Designing a minibinder for a bacterial RidA family protein

The target is a bacterial RidA family protein: MSSHELRKTVFSPSPWENKMGYSRGKRVGNQIFIAGCVASDGDGNVIGENAYEQTLFIIEKIEKYLKELGTELTDVVSTVTHLTDFEHFDDYCRAFNEKFGDIRPVNTTIAVKSMVKPEHYVEITTIAIDSK

The starting binder is: DVVVSMIDDPENDELYVVLKSKDPEKIFEVIEEIARKRFKNVKFYRSLKDGDFFVVGKDGAHGYSYLELNEEGYFVLEIRIRRKRR

A model of the two together, with the target as the first chain:
């Protein structure tokens, strides 16, 4: 039997997690949920000058949280992406394919009116299923 | 001083580096120099406050890691920087 915990929660330095009362990531059995990630560092600075760079950074953060919850990027099964404008779509797709092209999770990508910071072009919400 | 251990895998276009120091700012300085020599046109994003380090280049080279404090009181950065090939 797996030695992973039945329930585990991770947090990030983001002050909004405490203010709003949500978690960065949560594991329940073999299911792992990562809250929507944007390209911010722990100080709130925007990371990446375009959607390509922002998407690469976001997926690196998601991988970090997955590892903290006992799984890995190859276990991602579902992604939902919000873009601030479809002008970002090609850059986002290139980065997404570079990271996920061999993993092939399901995906929904839509454009939204805005994010909290106008320099954030991409947000990705992730679900993984631990295959081990 | 910064202790550096490094493996360059040219077949996979990947650089793996472990850096250790009592001075975390020097860790960032050293890894930035290493990455500039190995990958062209890279940019860096880093924070001493939370220890995050991200490198990205126009050709798709990128890596992410964060500083951790080990049992001996040293900061350690373990990072893999890779350019995906088609």
């Amino acid at each position: 039997m797996s030695s992973h915990e039945l329930r585990k929660t991770v947090f990030s330095p983001s002050p909004w997690e405490n203010k709003m009362g949500y978690s960065r990531g949560k594991r329940v059995g073999n299911q792992i949920f990562i809250a929507g990630c944007v390209a911010s560092d722990g100080d709130g600075n925007v990371i990446g000058e375009n959607a390509y760079e922002q998407t690469l950074f976001i997926i690196e953060k998601i991988e970090k949280y997955l590892k903290e919850l006992g799984t890995e990027l190859t276990d991602v099964v579902s992604t939902v992406t919000h873009l601030t404008d479809f002008e970002h779509f090609d850059d986002y797709c290139r980065a997404f394919n570079e990271k996920f092209g061999d993993i092939r999770p399901v995906n929904t990508t839509i454009a939204v009116k805005s994010m909290v910071k106008p320099e954030h072009y991409v947000e990705i919400t992730t679900i993984a299923i631990d295959s081990k | 001083d910064v202790v550096v251990s490094m493996i360059d895998d040219p077949e996979n276009d990947e650089l793996y580096v472990v850096l250790k120091s009592k001075d975390p700012e020097k860790i960032f300085e050293v890894i930035e120099e290493i990455a500039r020599k190995r990958f062209k046109n890279v940019k860096f994003y880093r924070s001493l406050k939370d220890g995050d380090f991200f490198v990205v280049g126009k050709d798709g080279a990128h890596g992410y890691s964060y500083l951790e404090l080990n049992e001996e009181g040293y900061f350690v950065l373990e990072i893999r920087i890779r350019r995906k090939r088609r």

All structures and binding effects here are computed estimates, still awaiting experimental confirmation.

1. Does Lys43Arg + Tyr64Phe strengthen the starting binder's hold on the target? Prediction: yes, greatly, and both mutations enter the running best. On the binder's third strand, Arg43 keeps lysine's salt bridges to target Glu49 and Glu53. On the fifth, Phe64 still lies against target Phe57 and Glu60 but trades target Lys64 for Lys61. Shedding a hydroxyl may suit this partly hydrophobic spot, though either mutation could account for the gain.

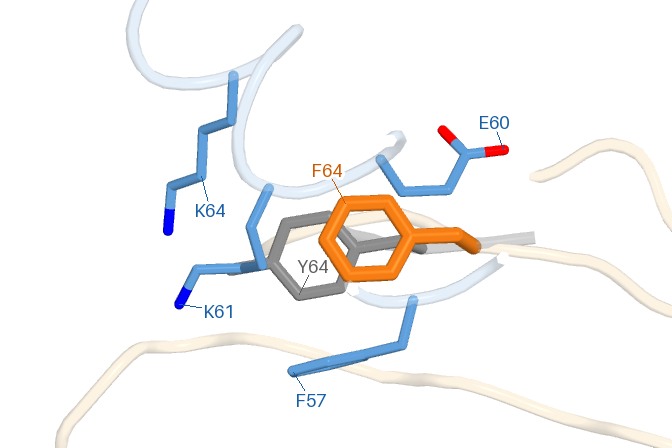
Binder Tyr64Phe, with the old side chain gray, the new one orange, and target Phe57, Glu60, Lys61 and Lys64 blue. In every panel, a dashed line is a polar contact in that particular model; the text follows the consensus of the predictions, so the two can differ.

2. Compared with the running best, has Val3Glu + Asp52Tyr + Leu69Lys improved binding? Prediction: no, binding is on a par, so the running best stands. Binder positions 3 and 69 make no lasting target contact. On the fourth strand, Asp52 gives up salt bridges to target Lys61 and Lys64, while Tyr52 hydrogen-bonds to target Asp41 and rests against Phe57, perhaps an even trade.

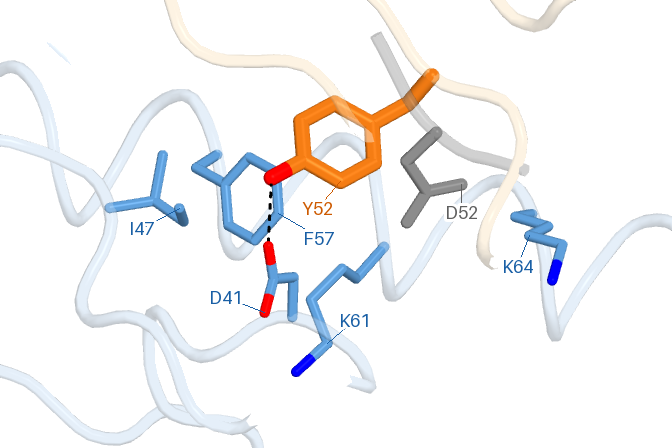
Binder Asp52Tyr with target Asp41, Phe57, Lys61 and Lys64.

3. Does Ser5Glu + Asp52Tyr leave binding intact? Prediction: yes, essentially untouched, and neither mutation is kept. Binder position 5 stays clear of the target, and Tyr52 makes the same exchange as before. A second tie with a different companion supports the idea of an even trade.

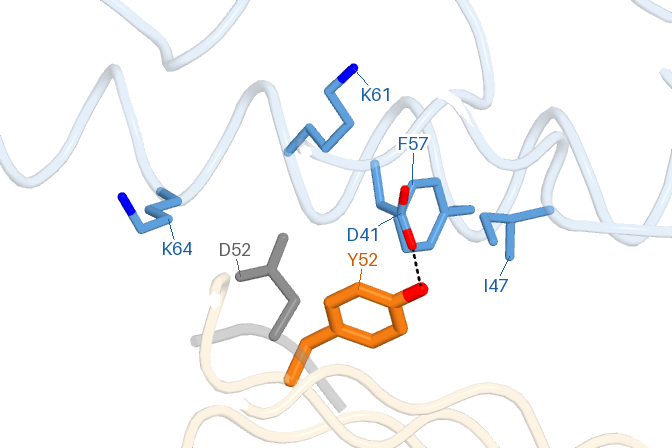
Binder Asp52Tyr with target Asp41, Ile47, Phe57, Lys61 and Lys64.

4. Does Val56Leu + Tyr66Arg + Lys84Arg strengthen binding? Prediction: no, binding gets much weaker, and no reliable complex emerges. In the running best, Val56 touches target Glu53, Tyr66 lies against target Lys64, and loop residue Lys84 pairs with target Glu98. Arginine at 66 may be repelled by that lysine, but the new contacts are unknown.

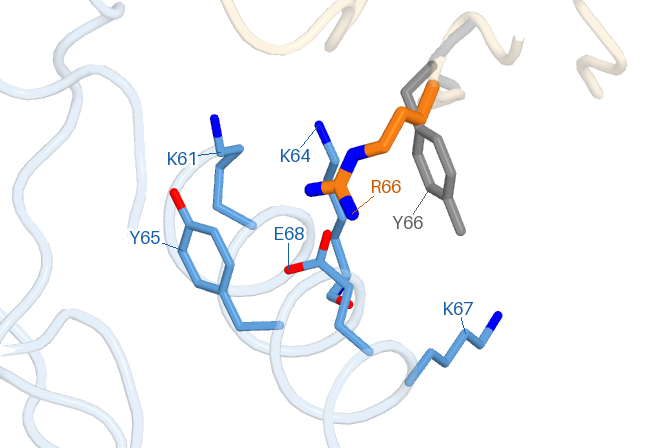
Binder Tyr66Arg, overlaid on the earlier pose, with target Lys61, Lys64 and Lys67.

5. Is binding better with Tyr45Gln + Asp50Gln than in the running best? Prediction: no, it declines sharply, leaving the binder's placement uncertain. Tyr45 had covered target Ile47 and Gly48 and hydrogen-bonded to the Gly48 backbone. Loop residue Asp50 had bonded to the target's Gly42 backbone and paired with its Lys61. Glutamine offers neither ring nor charge, and either loss could matter.

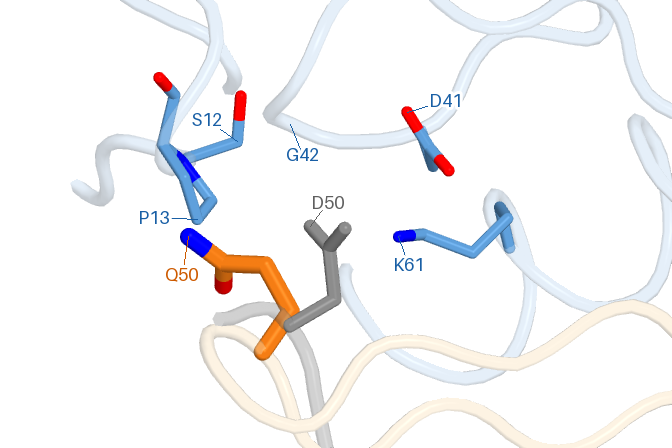
Binder Asp50Gln, overlaid on the earlier pose, with target Pro13, Gly42 and Lys61.

6. Does binding survive Arg43Lys + Ser47Val intact? Prediction: no, the pair impairs it and is dropped. Lys43 retains both salt bridges, and Val47 meets target Asp41 and Phe57, where serine only grazed Asp41. Nearby, however, binder Asp50 loses its hydrogen bonds to target Gly42 and Lys64. The new packing may come at this loop's expense.

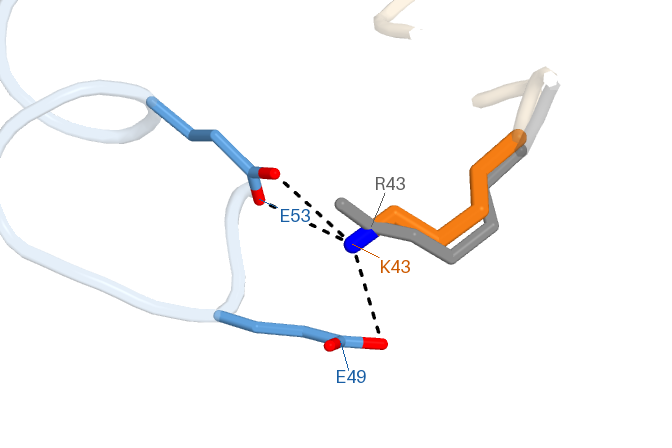
Binder Arg43Lys with target Glu49 and Glu53.

7. Does Phe64Asn + Tyr66Ile tighten binding? Prediction: no, binding is far weaker, with no dependable model of the complex. Both fifth-strand rings had lain along a target helix, Phe64 against Phe57, Glu60 and Lys61, and Tyr66 against Lys64. The smaller replacements probably cannot cover that surface.

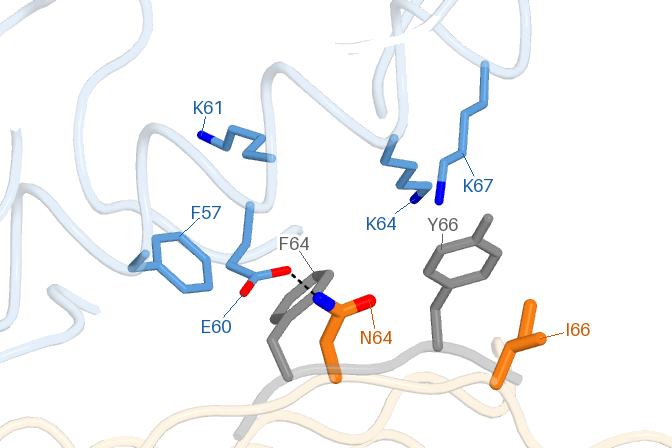
Binder Phe64Asn + Tyr66Ile with target Phe57, Glu60, Lys61 and Lys64.

8. Against the running best, has Arg43His + Phe64Asn improved binding? Prediction: no, it falls steeply, and the binder finds no convincing position. Histidine is short and mostly neutral, a poor substitute for arginine beside target Glu49 and Glu53. Asn64 recurs from the previous design, suggesting that target Phe57 needs a larger, less polar neighbor, though this mutation is not tested alone.

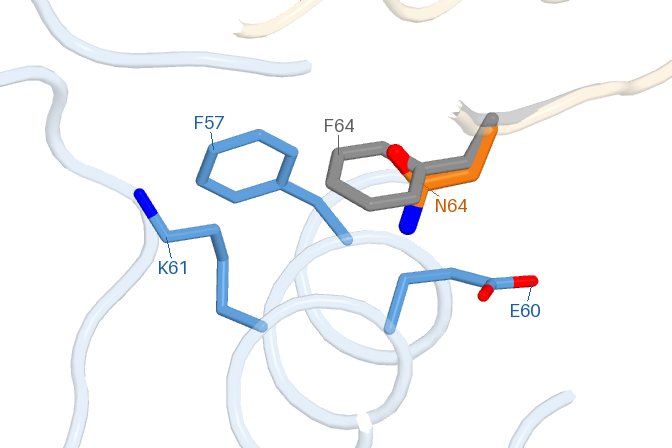
Binder Phe64Asn, overlaid on the earlier pose, with target Phe57, Glu60 and Lys61.

9. Does Arg43Lys + Phe54Leu + Lys84Arg leave binding intact? Prediction: no, it impairs binding severely, and the modelled arrangement is unreliable. The mutations at 43 and 84 both preserve a positive charge. Suspicion therefore falls on the loss of fourth-strand Phe54, whose ring spanned the hydrophobic target residues Ile47, Leu56 and Phe57.

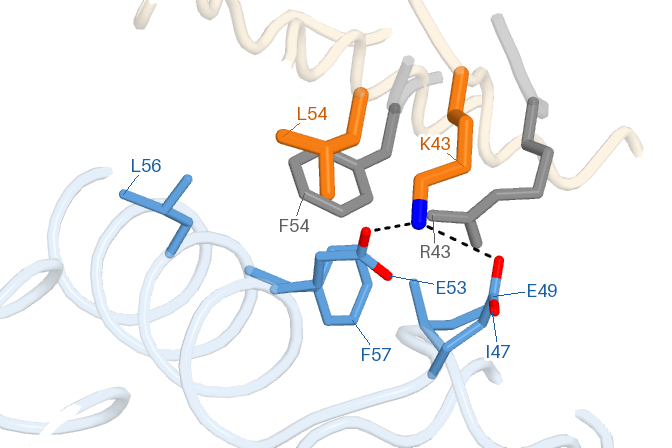
Binder Phe54Leu + Arg43Lys with target Ile47, Glu49, Glu53, Leu56 and Phe57.

10. Does Tyr66Asp + Lys84His strengthen binding? Prediction: no, binding gets much weaker. Asp66 gains a salt bridge to target Lys64 but loses the ring's packing. His84 touches target Glu98 without lysine's salt bridge, and binder Asp50 lets go of target Lys61 and Lys64. One exposed charge pair apparently cannot repay these losses.

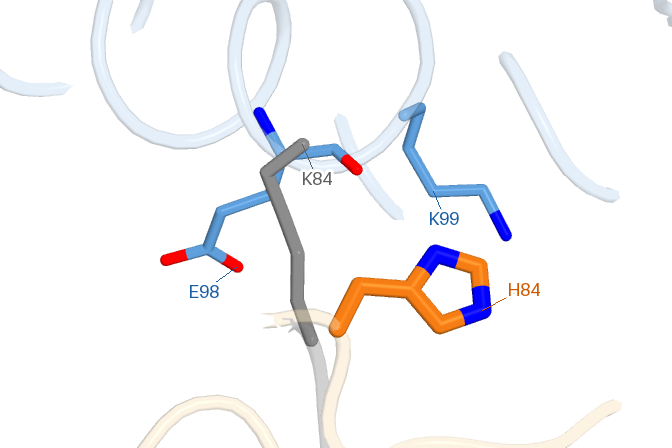
Binder Lys84His with target Glu98 and Lys99, the old binder overlaid on the new pose.

11. Does the Asp52Tyr + Tyr66Trp version improve on the running best? Prediction: yes, binding has improved, and both mutations are carried forward. Tyr52 again engages target Asp41 and Phe57. Trp66 reaches target Lys61 as well as Lys64, its broad ring suiting their long hydrocarbon stems. The earlier ties with Tyr52 point toward tryptophan, but the two may work together.

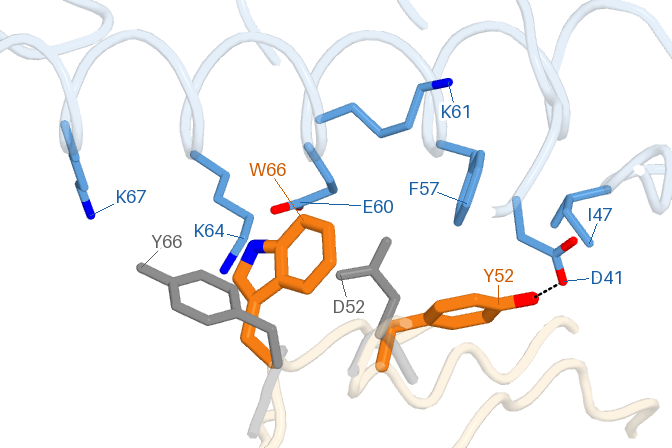
Binder Asp52Tyr + Tyr66Trp with target Asp41, Phe57, Lys61 and Lys64.

12. Is binding preserved with Phe64Tyr + Lys84Glu? Prediction: no, it is greatly impaired. Tyr64 keeps phenylalanine's contacts with target Phe57 and Glu60, but binder Trp66 loses target Lys61. Glu84 brings a negative charge up to target Glu98, where lysine had only brushed it. Repulsion and the restored hydroxyl may both contribute.

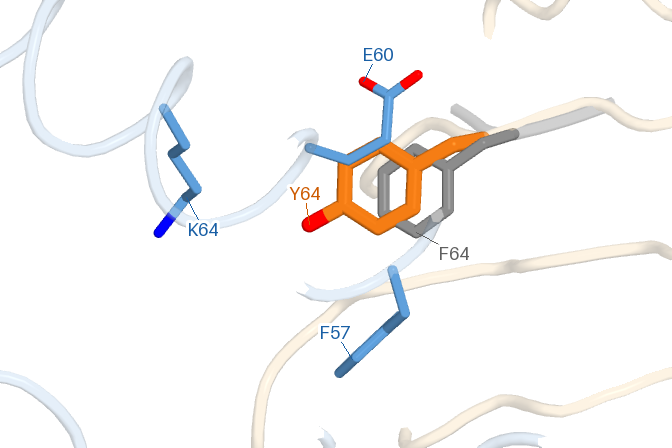
Binder Phe64Tyr with target Phe57, Glu60 and Lys64.

13. Does Ser5Glu + Ala61Val + Glu68Lys strengthen binding? Prediction: yes, it does, and all three join the running best. None of these binder strand positions holds a steady target contact before or after, so contacts do not explain the gain. An effect on the binder's own sheet is possible, since valine favors strands more than alanine does.

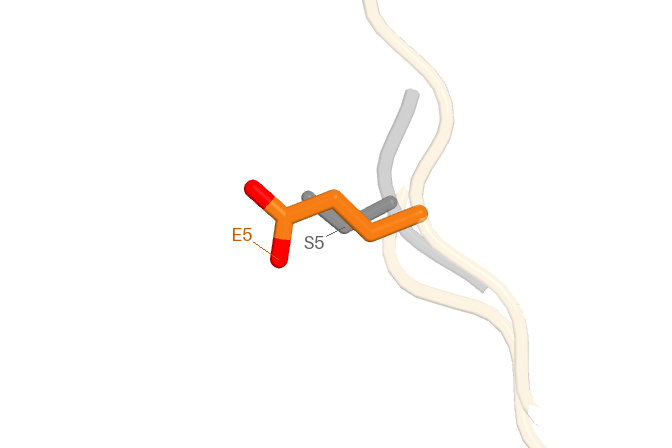
Binder Ser5Glu, with no target residue near enough to draw.

14. Compared with the running best, is binding improved by Tyr45Asn + Gly60Ser? Prediction: no, binding has declined. Asn45 still touches target Ile47 but loses the packing and backbone hydrogen bond at Gly48, and binder Phe54 slips off target Leu56. Ser60, in a binder loop, adds a hydrogen bond to target Arg94, evidently too little to compensate.

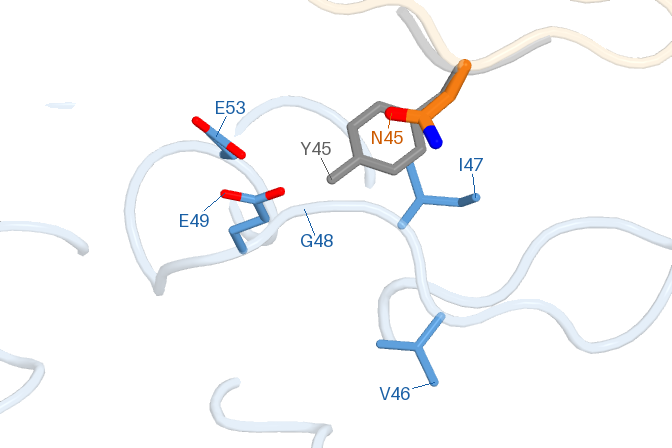
Binder Tyr45Asn with target Ile47 and Gly48.

15. Does His62Gln + Phe64Leu leave binding intact? Prediction: no, it impairs binding heavily. On the fifth strand, Gln62 keeps histidine's hydrogen bond to target Tyr52 but loses the packing there and the bond to target Glu98. Leu64 still meets target Phe57 and Glu60, while binder Phe54 loses target Leu56. Flat rings may fit this surface more closely.

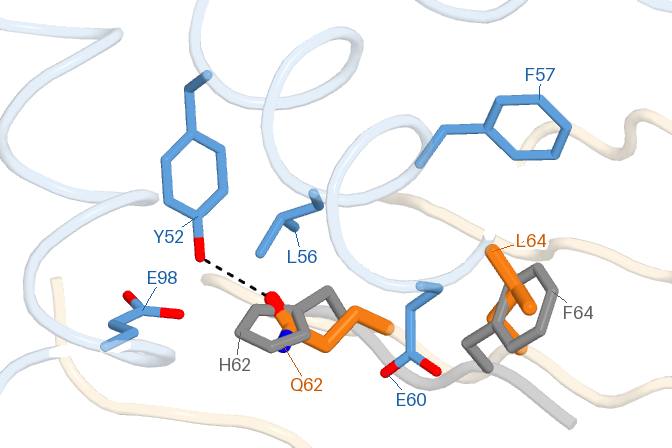
Binder His62Gln + Phe64Leu with target Tyr52, Leu56, Phe57, Glu60 and Glu98.

16. Does Arg43Lys + Trp66Tyr make binding stronger? Prediction: no, binding gets weaker. Lys43 forms the same salt bridges to target Glu49 and Glu53, whereas Tyr66 keeps target Lys64 but no longer reaches Lys61. This fits a preference for the larger ring, though lysine at 43 also appears in two other weakened designs.

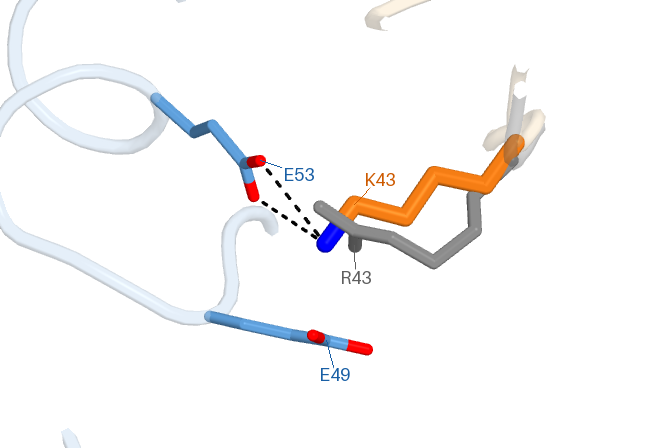
Binder Arg43Lys beside target Glu49 and Glu53.

17. Does Tyr52His + Val56Asn + Phe64His bind better than the running best? Prediction: no, binding declines drastically, and no trustworthy complex forms. Binder Tyr52 and Phe64 had both pressed on target Phe57, and Val56 on target Glu53. Three more polar side chains probably deprive this helix of its hydrophobic cover.

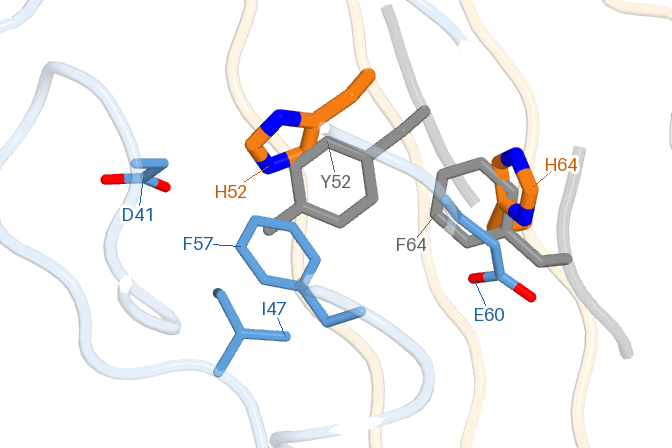
Binder Tyr52His + Phe64His with target Asp41, Ile47, Phe57 and Glu60.

18. Does Tyr52His + Phe54Leu + Lys84Arg leave binding intact? Prediction: no, the loss is large. His52 still touches target Asp41 and Phe57, and adds Ile47, but lacks tyrosine's hydrogen bond. Leu54 only skims the patch phenylalanine filled, reinforcing the suspicion from design 9. Arg84 gains a salt bridge to target Glu98, while binder His62 loses its bond to that residue.

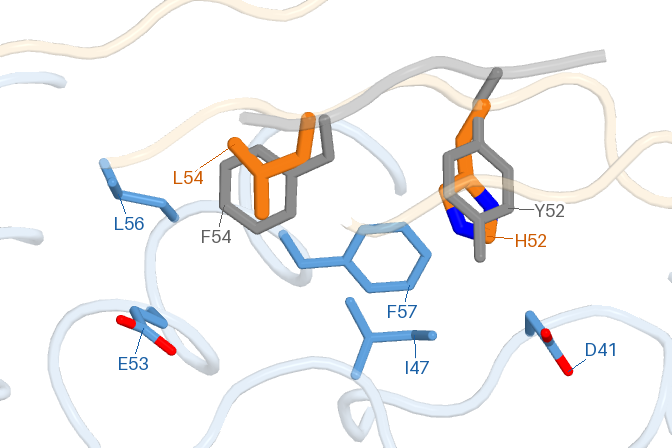
Binder Tyr52His + Phe54Leu with target Asp41, Ile47, Leu56 and Phe57.

The best binder overall is design 13, which carries Ser5Glu + Lys43Arg + Asp52Tyr + Ala61Val + Tyr64Phe + Tyr66Trp + Glu68Lys. Its interface is modelled with confidence, and its predicted binding is far stronger than the starting binder's.

Its sequence is: DVVVEMIDDPENDELYVVLKSKDPEKIFEVIEEIARKRFKNVRFYRSLKDGYFFVVGKDGVHGFSWLKLNEEGYFVLEIRIRRKRR

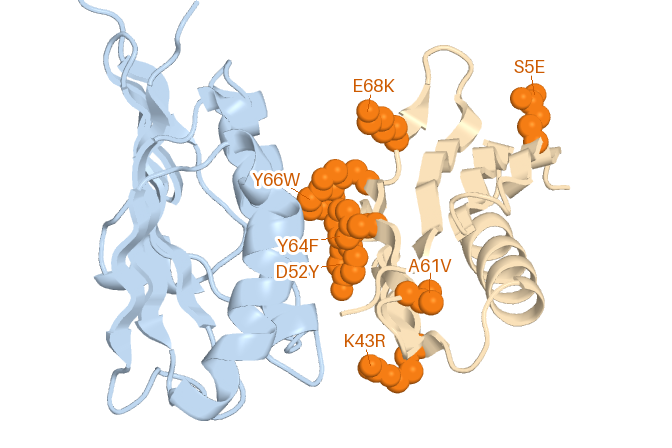
The final complex, with the target pale blue, the binder pale orange, and side chains differing from the start as orange spheres.

What does this target want? The predictions favor a sheet of aromatic side chains laid across its helix and neighboring loop. Binder Phe54 covers target Ile47, Leu56 and Phe57, with Phe64 and Tyr52 also pressing on Phe57. Binder Trp66 lies along target Lys61 and Lys64, and Val56 meets target Glu53.

Around this core, the predictions favor well-placed polar groups: binder Tyr45 and Asp50 for the target backbone at Gly48 and Gly42, binder Tyr52 for target Asp41, and binder His62 for target Tyr52 and Glu98. They also favor positive charge, with binder Arg43 facing target Glu49 and Glu53, and Lys84 beside target Glu98.

They disfavor smaller or more polar replacements for the rings at binder positions 45, 54, 64 and 66, and like charges such as Arg66 or Glu84. A new salt bridge or hydrogen bond does not rescue designs that lose aromatic packing. Because every design changes several residues at once, these preferences remain inferences from the series as a whole.